Side-chain replacements in a minibinder against a Pseudomonas cupin domain-containing protein

Target sequence: MFPLKLDHDFGELTSYGCVSNLGAALVAGSPEASGKAIFGSPGDPVFVGLFGCTTGKFRVTYPYSEHGTVLRGQATLTDEASGQKVSYGPGDSWFVEAGKVVLWEIDTATFVKQYLAITAVD

Starting binder sequence: SKEDERAIRKAFEEIEEGAKKGREALEKAMERAEEVVEDLAKRDPELAEVVFEYRLMYYRFYLRLLNQ

Modelled complex:
Amino acid sequence: MFPLKLDHDFGELTSYGCVSNLGAALVAGSPEASGKAIFGSPGDPVFVGLFGCTTGKFRVTYPYSEHGTVLRGQATLTDEASGQKVSYGPGDSWFVEAGKVVLWEIDTATFVKQYLAITAVD
Amino acid sequence: SKEDERAIRKAFEEIEEGAKKGREALEKAMERAEEVVEDLAKRDPELAEVVFEYRLMYYRFYLRLLNQ
């Protein structure tokens, strides 16, 4: 069992540099990405992790389906196909299906999410 | 570091563009992306590992779309 509570002290996240290092298309600012694996590795059928990011805008073409929950800060997600735009704060969750293109705006100086990634494998 | 970030961003853009052009183009884009990761690994092996894993996810995802 891997408990992930809103008040959890998850320590320091590993810095990944600019969010574009992870495949996002940078739109505005200089968002710096960070993270930590909770279960598995990226690309596994099931992956659970933490993702931290600083203020900025970037576009993600999702190579997996994701259920995420905000732990710290606030972000605004826009589904670019439909134009649906929703803001998320601590405790708020979403589900994004693989293949979707989402515009991410990190609205606060810091932001942390926990997420479950489901990757289709052959 | 800024040069590394530009090289990484370009590699992902080439993978996506290759997927629009077909399997052969996607395979070539992934080959170039592996060269970028090898160069990065000499200077920052932890970041290179993360970038490689994410590139593999995009490569596999786009390859699946081409097989539909």
């Amino acid at each position: 069992m891997f408990p992930l509570k809103l008040d959890h002290d998850f320590g320091e996240l590993t810095s990944y540099g600019c969010v574009s290092n992870l495949g996002a298309a940078l739109v505005a600012g200089s968002p710096e990405a960070s993270g930590k694996a909770i279960f598995g590795s990226p690309g596994d059928p099931v992956f659970v992790g933490l993702f931290g990011c600083t203020t900025g805008k970037f576009r993600v073409t999702y190579p997996y389906s994701e259920h995420g929950t905000v732990l710290r800060g606030q972000a605004t997600l826009t589904d670019e196909a439909s134009g649906q735009k929703v803001s998320y704060g601590p405790g708020d969750s979403w589900f994004v299906e693989a293949g979707k293109v989402v515009l991410w705006e990190i609205d606060t100086a810091t932001f942390v999410k926990q997420y479950l990634a489901i990757t289709a494998v052959d | 570091s800024k040069e590394d970030e530009r090289a990484i961003r370009k590699a992902f853009e080439e993978i996506e563009e290759g997927a629009k052009k077909g399997r052969e183009a996607l395979e070539k884009a992934m080959e170039r992306a592996e060269e970028v990761v090898e160069d990065l690994a000499k200077r920052d092996p932890e970041l290179a590992e993360v970038v490689f894993e994410y590139r593999l996810m995009y490569y596999r995802f786009y390859l699946r779309l081409l097989n539909q």

All structures and all changes in binding described here are computed predictions, and none has been checked by experiment.

1. The replacements R64K and N67D, both in binder helix 3, give a predicted gain. R64 rests against target A120, whereas K64 donates a hydrogen bond to that loop residue's backbone, which may account for the gain. Position 67 has no lasting target contact in either form. Elsewhere, binder L47 replaces V51 against target N21, binder Y54 loses its hydrogen bond to target Y115, and binder F61 leaves target A98. Both replacements enter the parent sequence.

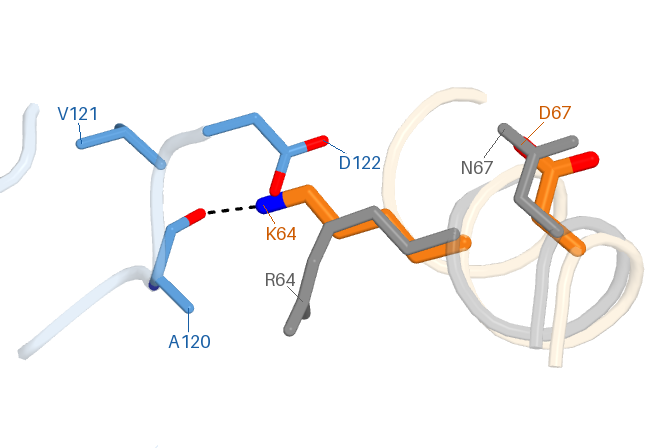
R64K and N67D with target A120, V121 and D122; in all close-ups, old side chains are gray, new ones orange and target residues blue. These views use one predicted model apiece and draw its polar contacts as dashes; the text counts only contacts that most of the models share.

2. F12V in helix 1 with L47H in helix 3 produces a large predicted loss. In the parent sequence, F12 covers target L22 and G23, and L47 lies against target Y16 and N21. The variant cannot be placed reliably, but a shorter side chain at 12 and a more polar one at 47 could both weaken nonpolar packing.

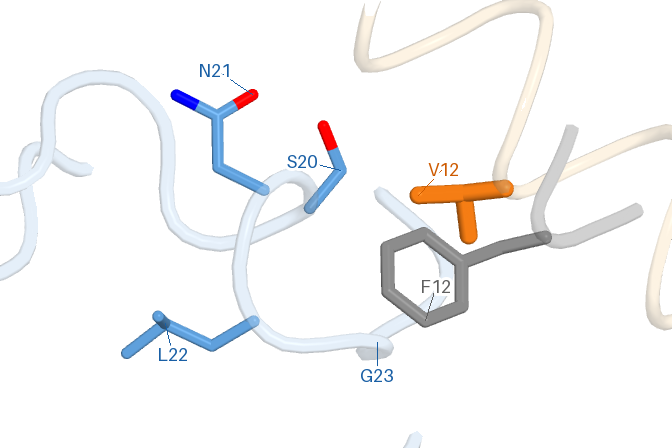
F12V with target S20, N21, L22 and G23.

3. Combining E5N and F12L, both in helix 1, leads to a large predicted loss. E5 contacts target C18 and lies near the like-charged target E32, while N5 only grazes target C18 and N21. L12 still reaches target G23 but not L22, suggesting that leucine covers less of this patch than an aromatic ring. A new hydrogen bond from binder R55 to the target N21 backbone does not compensate.

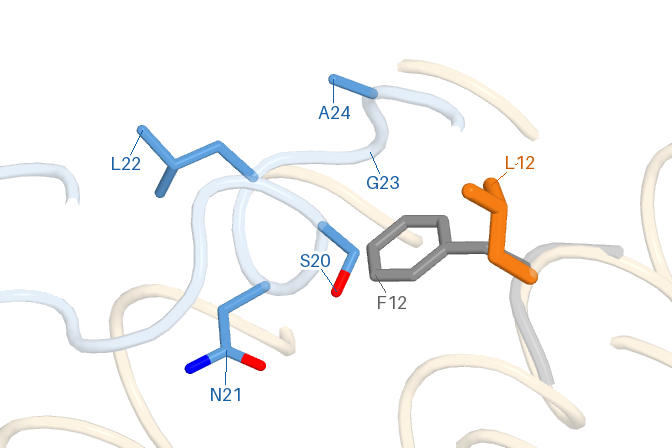
F12L with target S20, N21, L22, G23 and A24.

4. A predicted loss follows from V50M and M57Y in helix 3. M50 keeps valine's contact with target Y16 and adds target L22. Y57 retains methionine's contacts with target G43, P63 and Y64, reaches target P42, and hydrogen-bonds to the target G43 backbone. Binder F61 regains target A98, while binder Y54 loses target P42. These mostly added contacts do not readily explain the outcome.

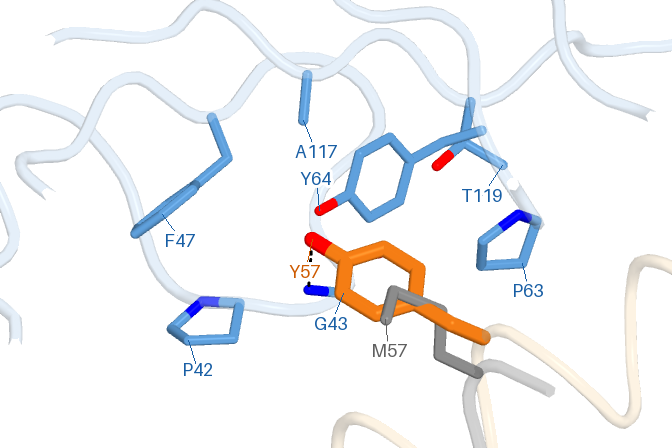
M57Y with target P42, G43, F47, P63, Y64, A117 and T119.

5. With L47Y and F61L in helix 3, the predicted loss is large. The variant has no dependable docked position. In the parent sequence, F61 lies against target P63 and G99, and proline and glycine often pair well with a flat ring. Losing that ring may matter, as may the added bulk beside target Y16 and N21 at binder position 47.

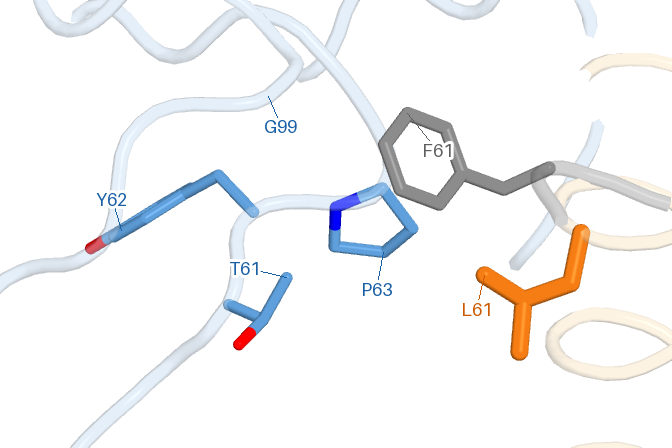
F61L, overlaid on the parent's pose, with target T61, Y62, P63 and G99.

6. R9Y in helix 1 and Y62V in helix 3 together incur a large predicted loss, and the binder's placement becomes uncertain. R9 only brushes target S20 and L26, and binder Y62 is equally marginal at target T61. Such light contacts do not explain the result, although valine's weak preference for helices could affect the binder's own fold.

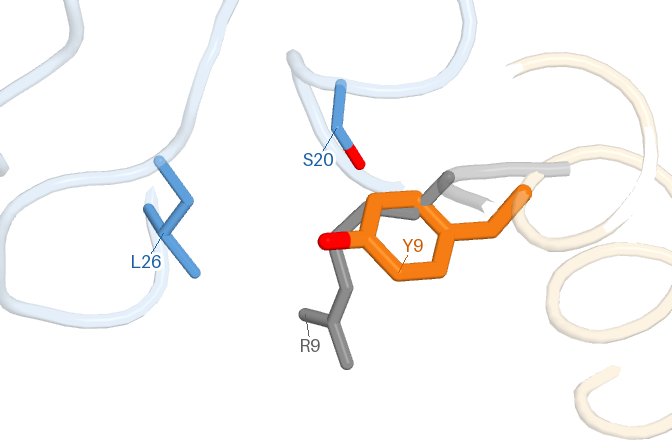
R9Y with target S20 and L26.

7. The helix 3 pair L47H and V51L shows a large predicted loss. H47 stays against target Y16 and hydrogen-bonds to the backbone of target Y16 and G17, but gives up leucine's contact with target N21. Position 51 skims target N21 as either valine or leucine. The new hydrogen bonds may not repay the cost of removing water from polar groups.

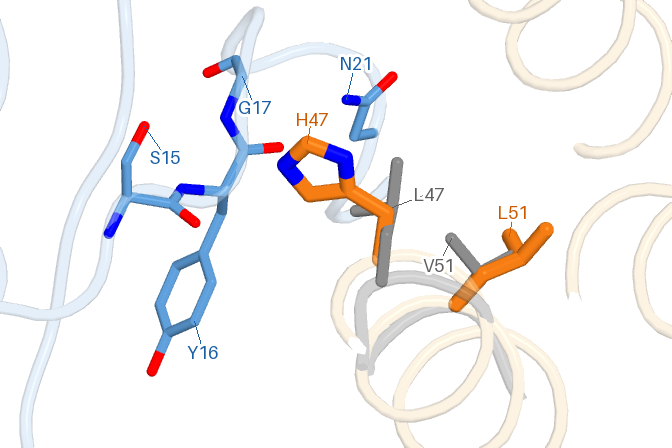
L47H and V51L with target S15, Y16, G17 and N21.

8. For E5L with E16K in helix 1, the outcome is a predicted loss. L5 keeps the contact with target C18 and removes the like charge near target E32, while K16 loses glutamate's faint contact with target T61. Binder R9 gains a hydrogen bond to target S20, and binder V51 returns to target N21. The contacts offer no clear cause.

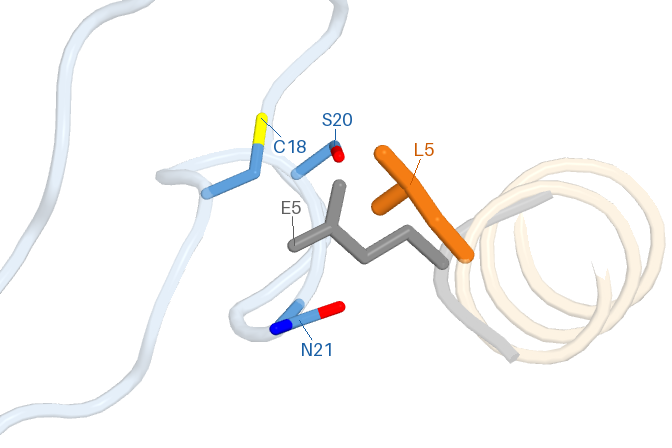
E5L with target C18, S20 and N21.

9. Exchanging charges in helix 1 through E5R and R9E results in a predicted loss. R5 maintains the contact with target C18 and no longer presents an acid to target E32. E9 sits against target S20 and hydrogen-bonds to it, where arginine made only glancing contact. These changes look favorable and leave the loss unexplained.

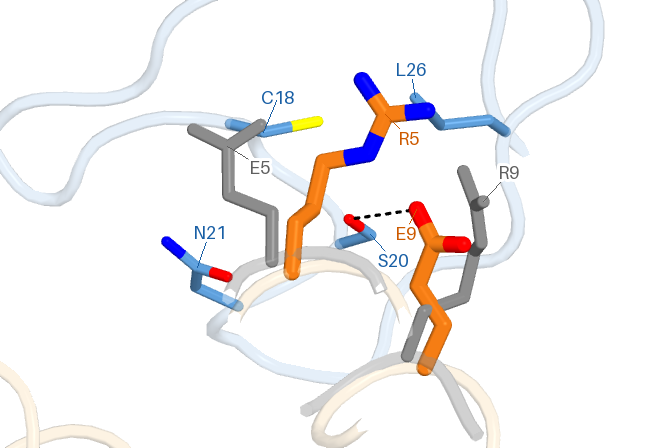
E5R and R9E with target C18, S20, N21 and L26.

10. L47P and M57E in helix 3 bring a large predicted loss, with no reliable binding arrangement. Proline can distort the helix where L47 meets target Y16 and N21. Glutamate would put a charge where nonpolar M57 nestles among target G43, P63 and Y64. Either effect could be responsible.

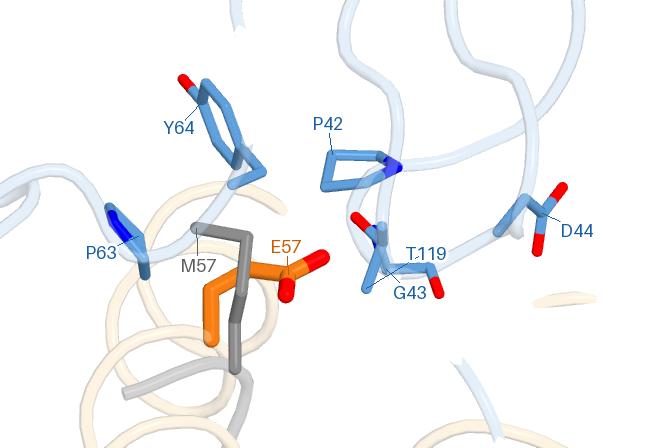
M57E with target P42, G43, D44, P63, Y64 and T119.

11. A large predicted loss accompanies L47F and K64M in helix 3. F47 preserves leucine's contacts with target Y16 and N21, and binder E5 is no longer close to target E32. M64 rests against target A120, but its side chain cannot donate lysine's hydrogen bond to the backbone. The missing bond is a plausible cause, though a poorer fit of F47 is not excluded.

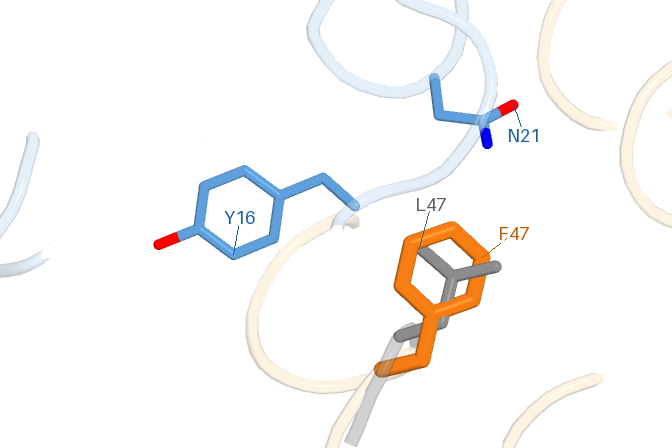
L47F with target Y16 and N21.

12. Introducing Y54I and Y58K into helix 3 causes a large predicted loss and leaves the binding mode unresolved. In the parent sequence, Y54 lies against target L22 and P42, while Y58 covers target T61 and P63 and hydrogen-bonds to the T61 backbone. Isoleucine lacks the reach and polar tip of Y54, and lysine is unlikely to reproduce the ring packing of Y58.

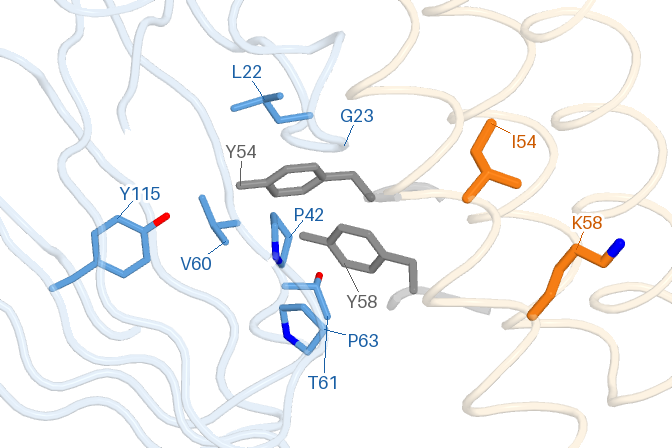
Y58K and Y54I, overlaid on the parent's pose, with target L22, G23, P42, V60, T61, P63 and Y115.

13. F12W in helix 1 and L47K in helix 3 yield a predicted loss. W12 retains phenylalanine's contacts with target L22 and G23 and adds hydrogen bonding to the backbone of target S20 and N21. K47 only grazes target Y16, G17 and N21, although binder V51 now meets N21. Loss of leucine's packing seems the likelier cause, but tryptophan is not tested alone.

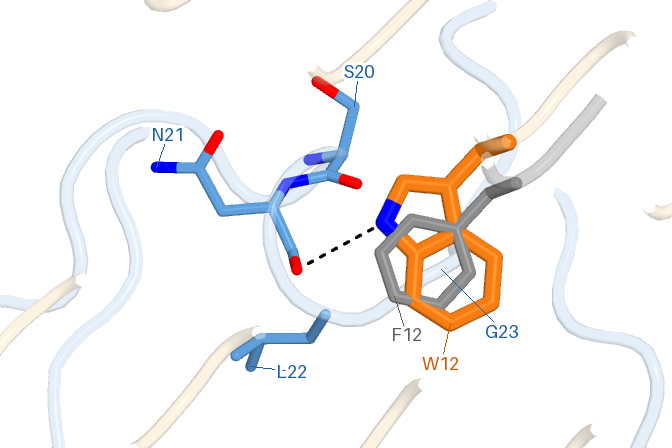
F12W with target S20, N21, L22 and G23.

14. Y54R and K64R in helix 3 yield a predicted gain. R54 gives up tyrosine's contact with target P42, but stays against target L22 and hydrogen-bonds to its backbone. R64 keeps lysine's backbone hydrogen bond to target A120 and also lies against that residue. Binder M57 picks up target P42, and binder F61 regains target A98. Arginine's long stem and hydrogen-donating tip may suit both sites, though their contributions cannot be separated. Both replacements join the parent sequence.

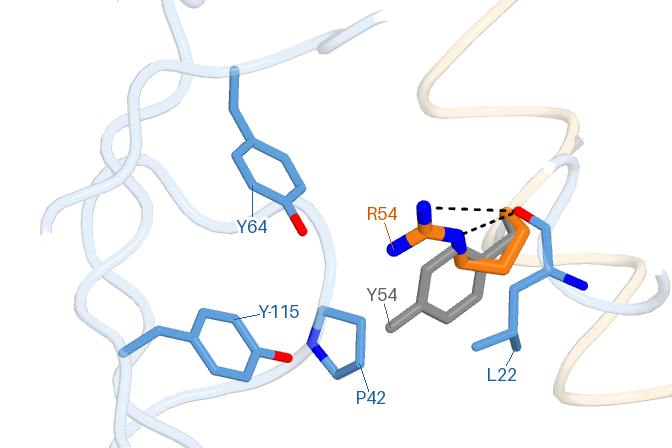
Y54R with target L22, P42, Y64 and Y115.

15. I15L in helix 1 with E53Q in helix 3 registers a large predicted loss, and the variant cannot be docked with confidence. I15 has no persistent target contact, and E53 only skims target P42. The interface contacts do not account for so large an effect from such conservative replacements.

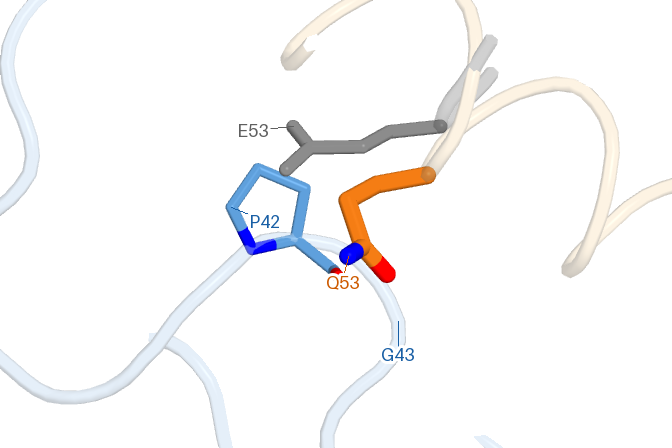
E53Q with target P42 and G43.

16. The variant carrying E5G in helix 1 and R64L in helix 3 has a large predicted loss. No trustworthy placement emerges. Glycine removes the side chain that meets target C18 and may loosen the helix, while leucine cannot supply arginine's hydrogen bond to the target A120 backbone.

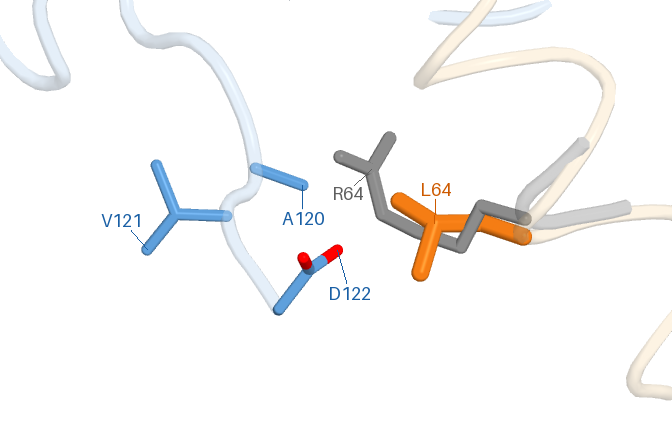
R64L with target A120, V121 and D122.

17. Pairing I8T in helix 1 with R64L in helix 3 gives a large predicted loss. T8 trades isoleucine's packing against target N21 for a hydrogen bond to it. L64 loses the backbone hydrogen bond and only brushes target A120 and D122, and the binder shifts on the target. The result is consistent with an anchoring role for R64, although I8T may contribute.

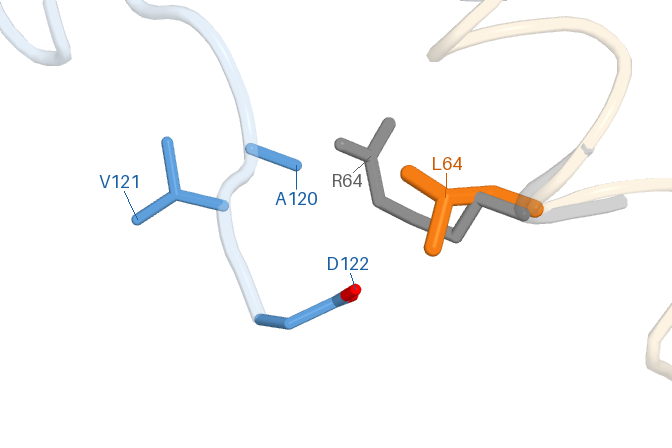
R64L with target A120, V121 and D122.

Variant 14 is the best design overall, with a confidently modelled interface and a large predicted gain over the starting binder. Because position 64 returns to arginine, it differs from the start only by Y54R and N67D.

Final binder sequence: SKEDERAIRKAFEEIEEGAKKGREALEKAMERAEEVVEDLAKRDPELAEVVFERRLMYYRFYLRLLDQ

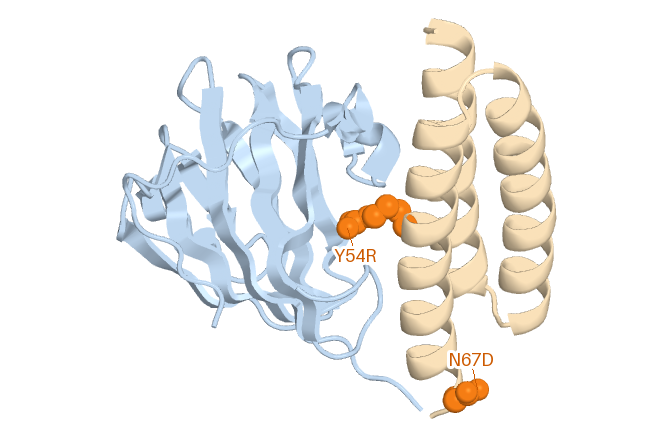
The final complex, with the target in pale blue, the binder in pale orange and side chains that differ from the start as orange spheres.

The predictions favor a binder that combines nonpolar packing with hydrogen bonds to the target backbone, although the paired replacements make each position's preference an inference. On binder helix 3, they favor arginine at 54 for target L22, tyrosine at 58 for target T61 and P63, and a long hydrogen-bond donor, arginine or lysine, at 64 for target A120. Flexible, nonpolar M57 suits target P42, G43 and Y64, and aromatic F61 suits target P63, A98 and G99. Aliphatic L47 and V50 cover target N21 and Y16, respectively. On helix 1, the favored residues are aromatic F12 for target L22 and G23, aliphatic I8 for target N21, R9 beside target S20, and E5 beside target C18.

The predictions disfavor nonpolar side chains at binder position 64, smaller ones at 12 and 61, tyrosine or glutamate at 57, and every tested substitute for L47. No variant that removes the like charge near target E32 gives a predicted gain, and added hydrogen bonds are not enough to ensure one, particularly where existing packing is lost.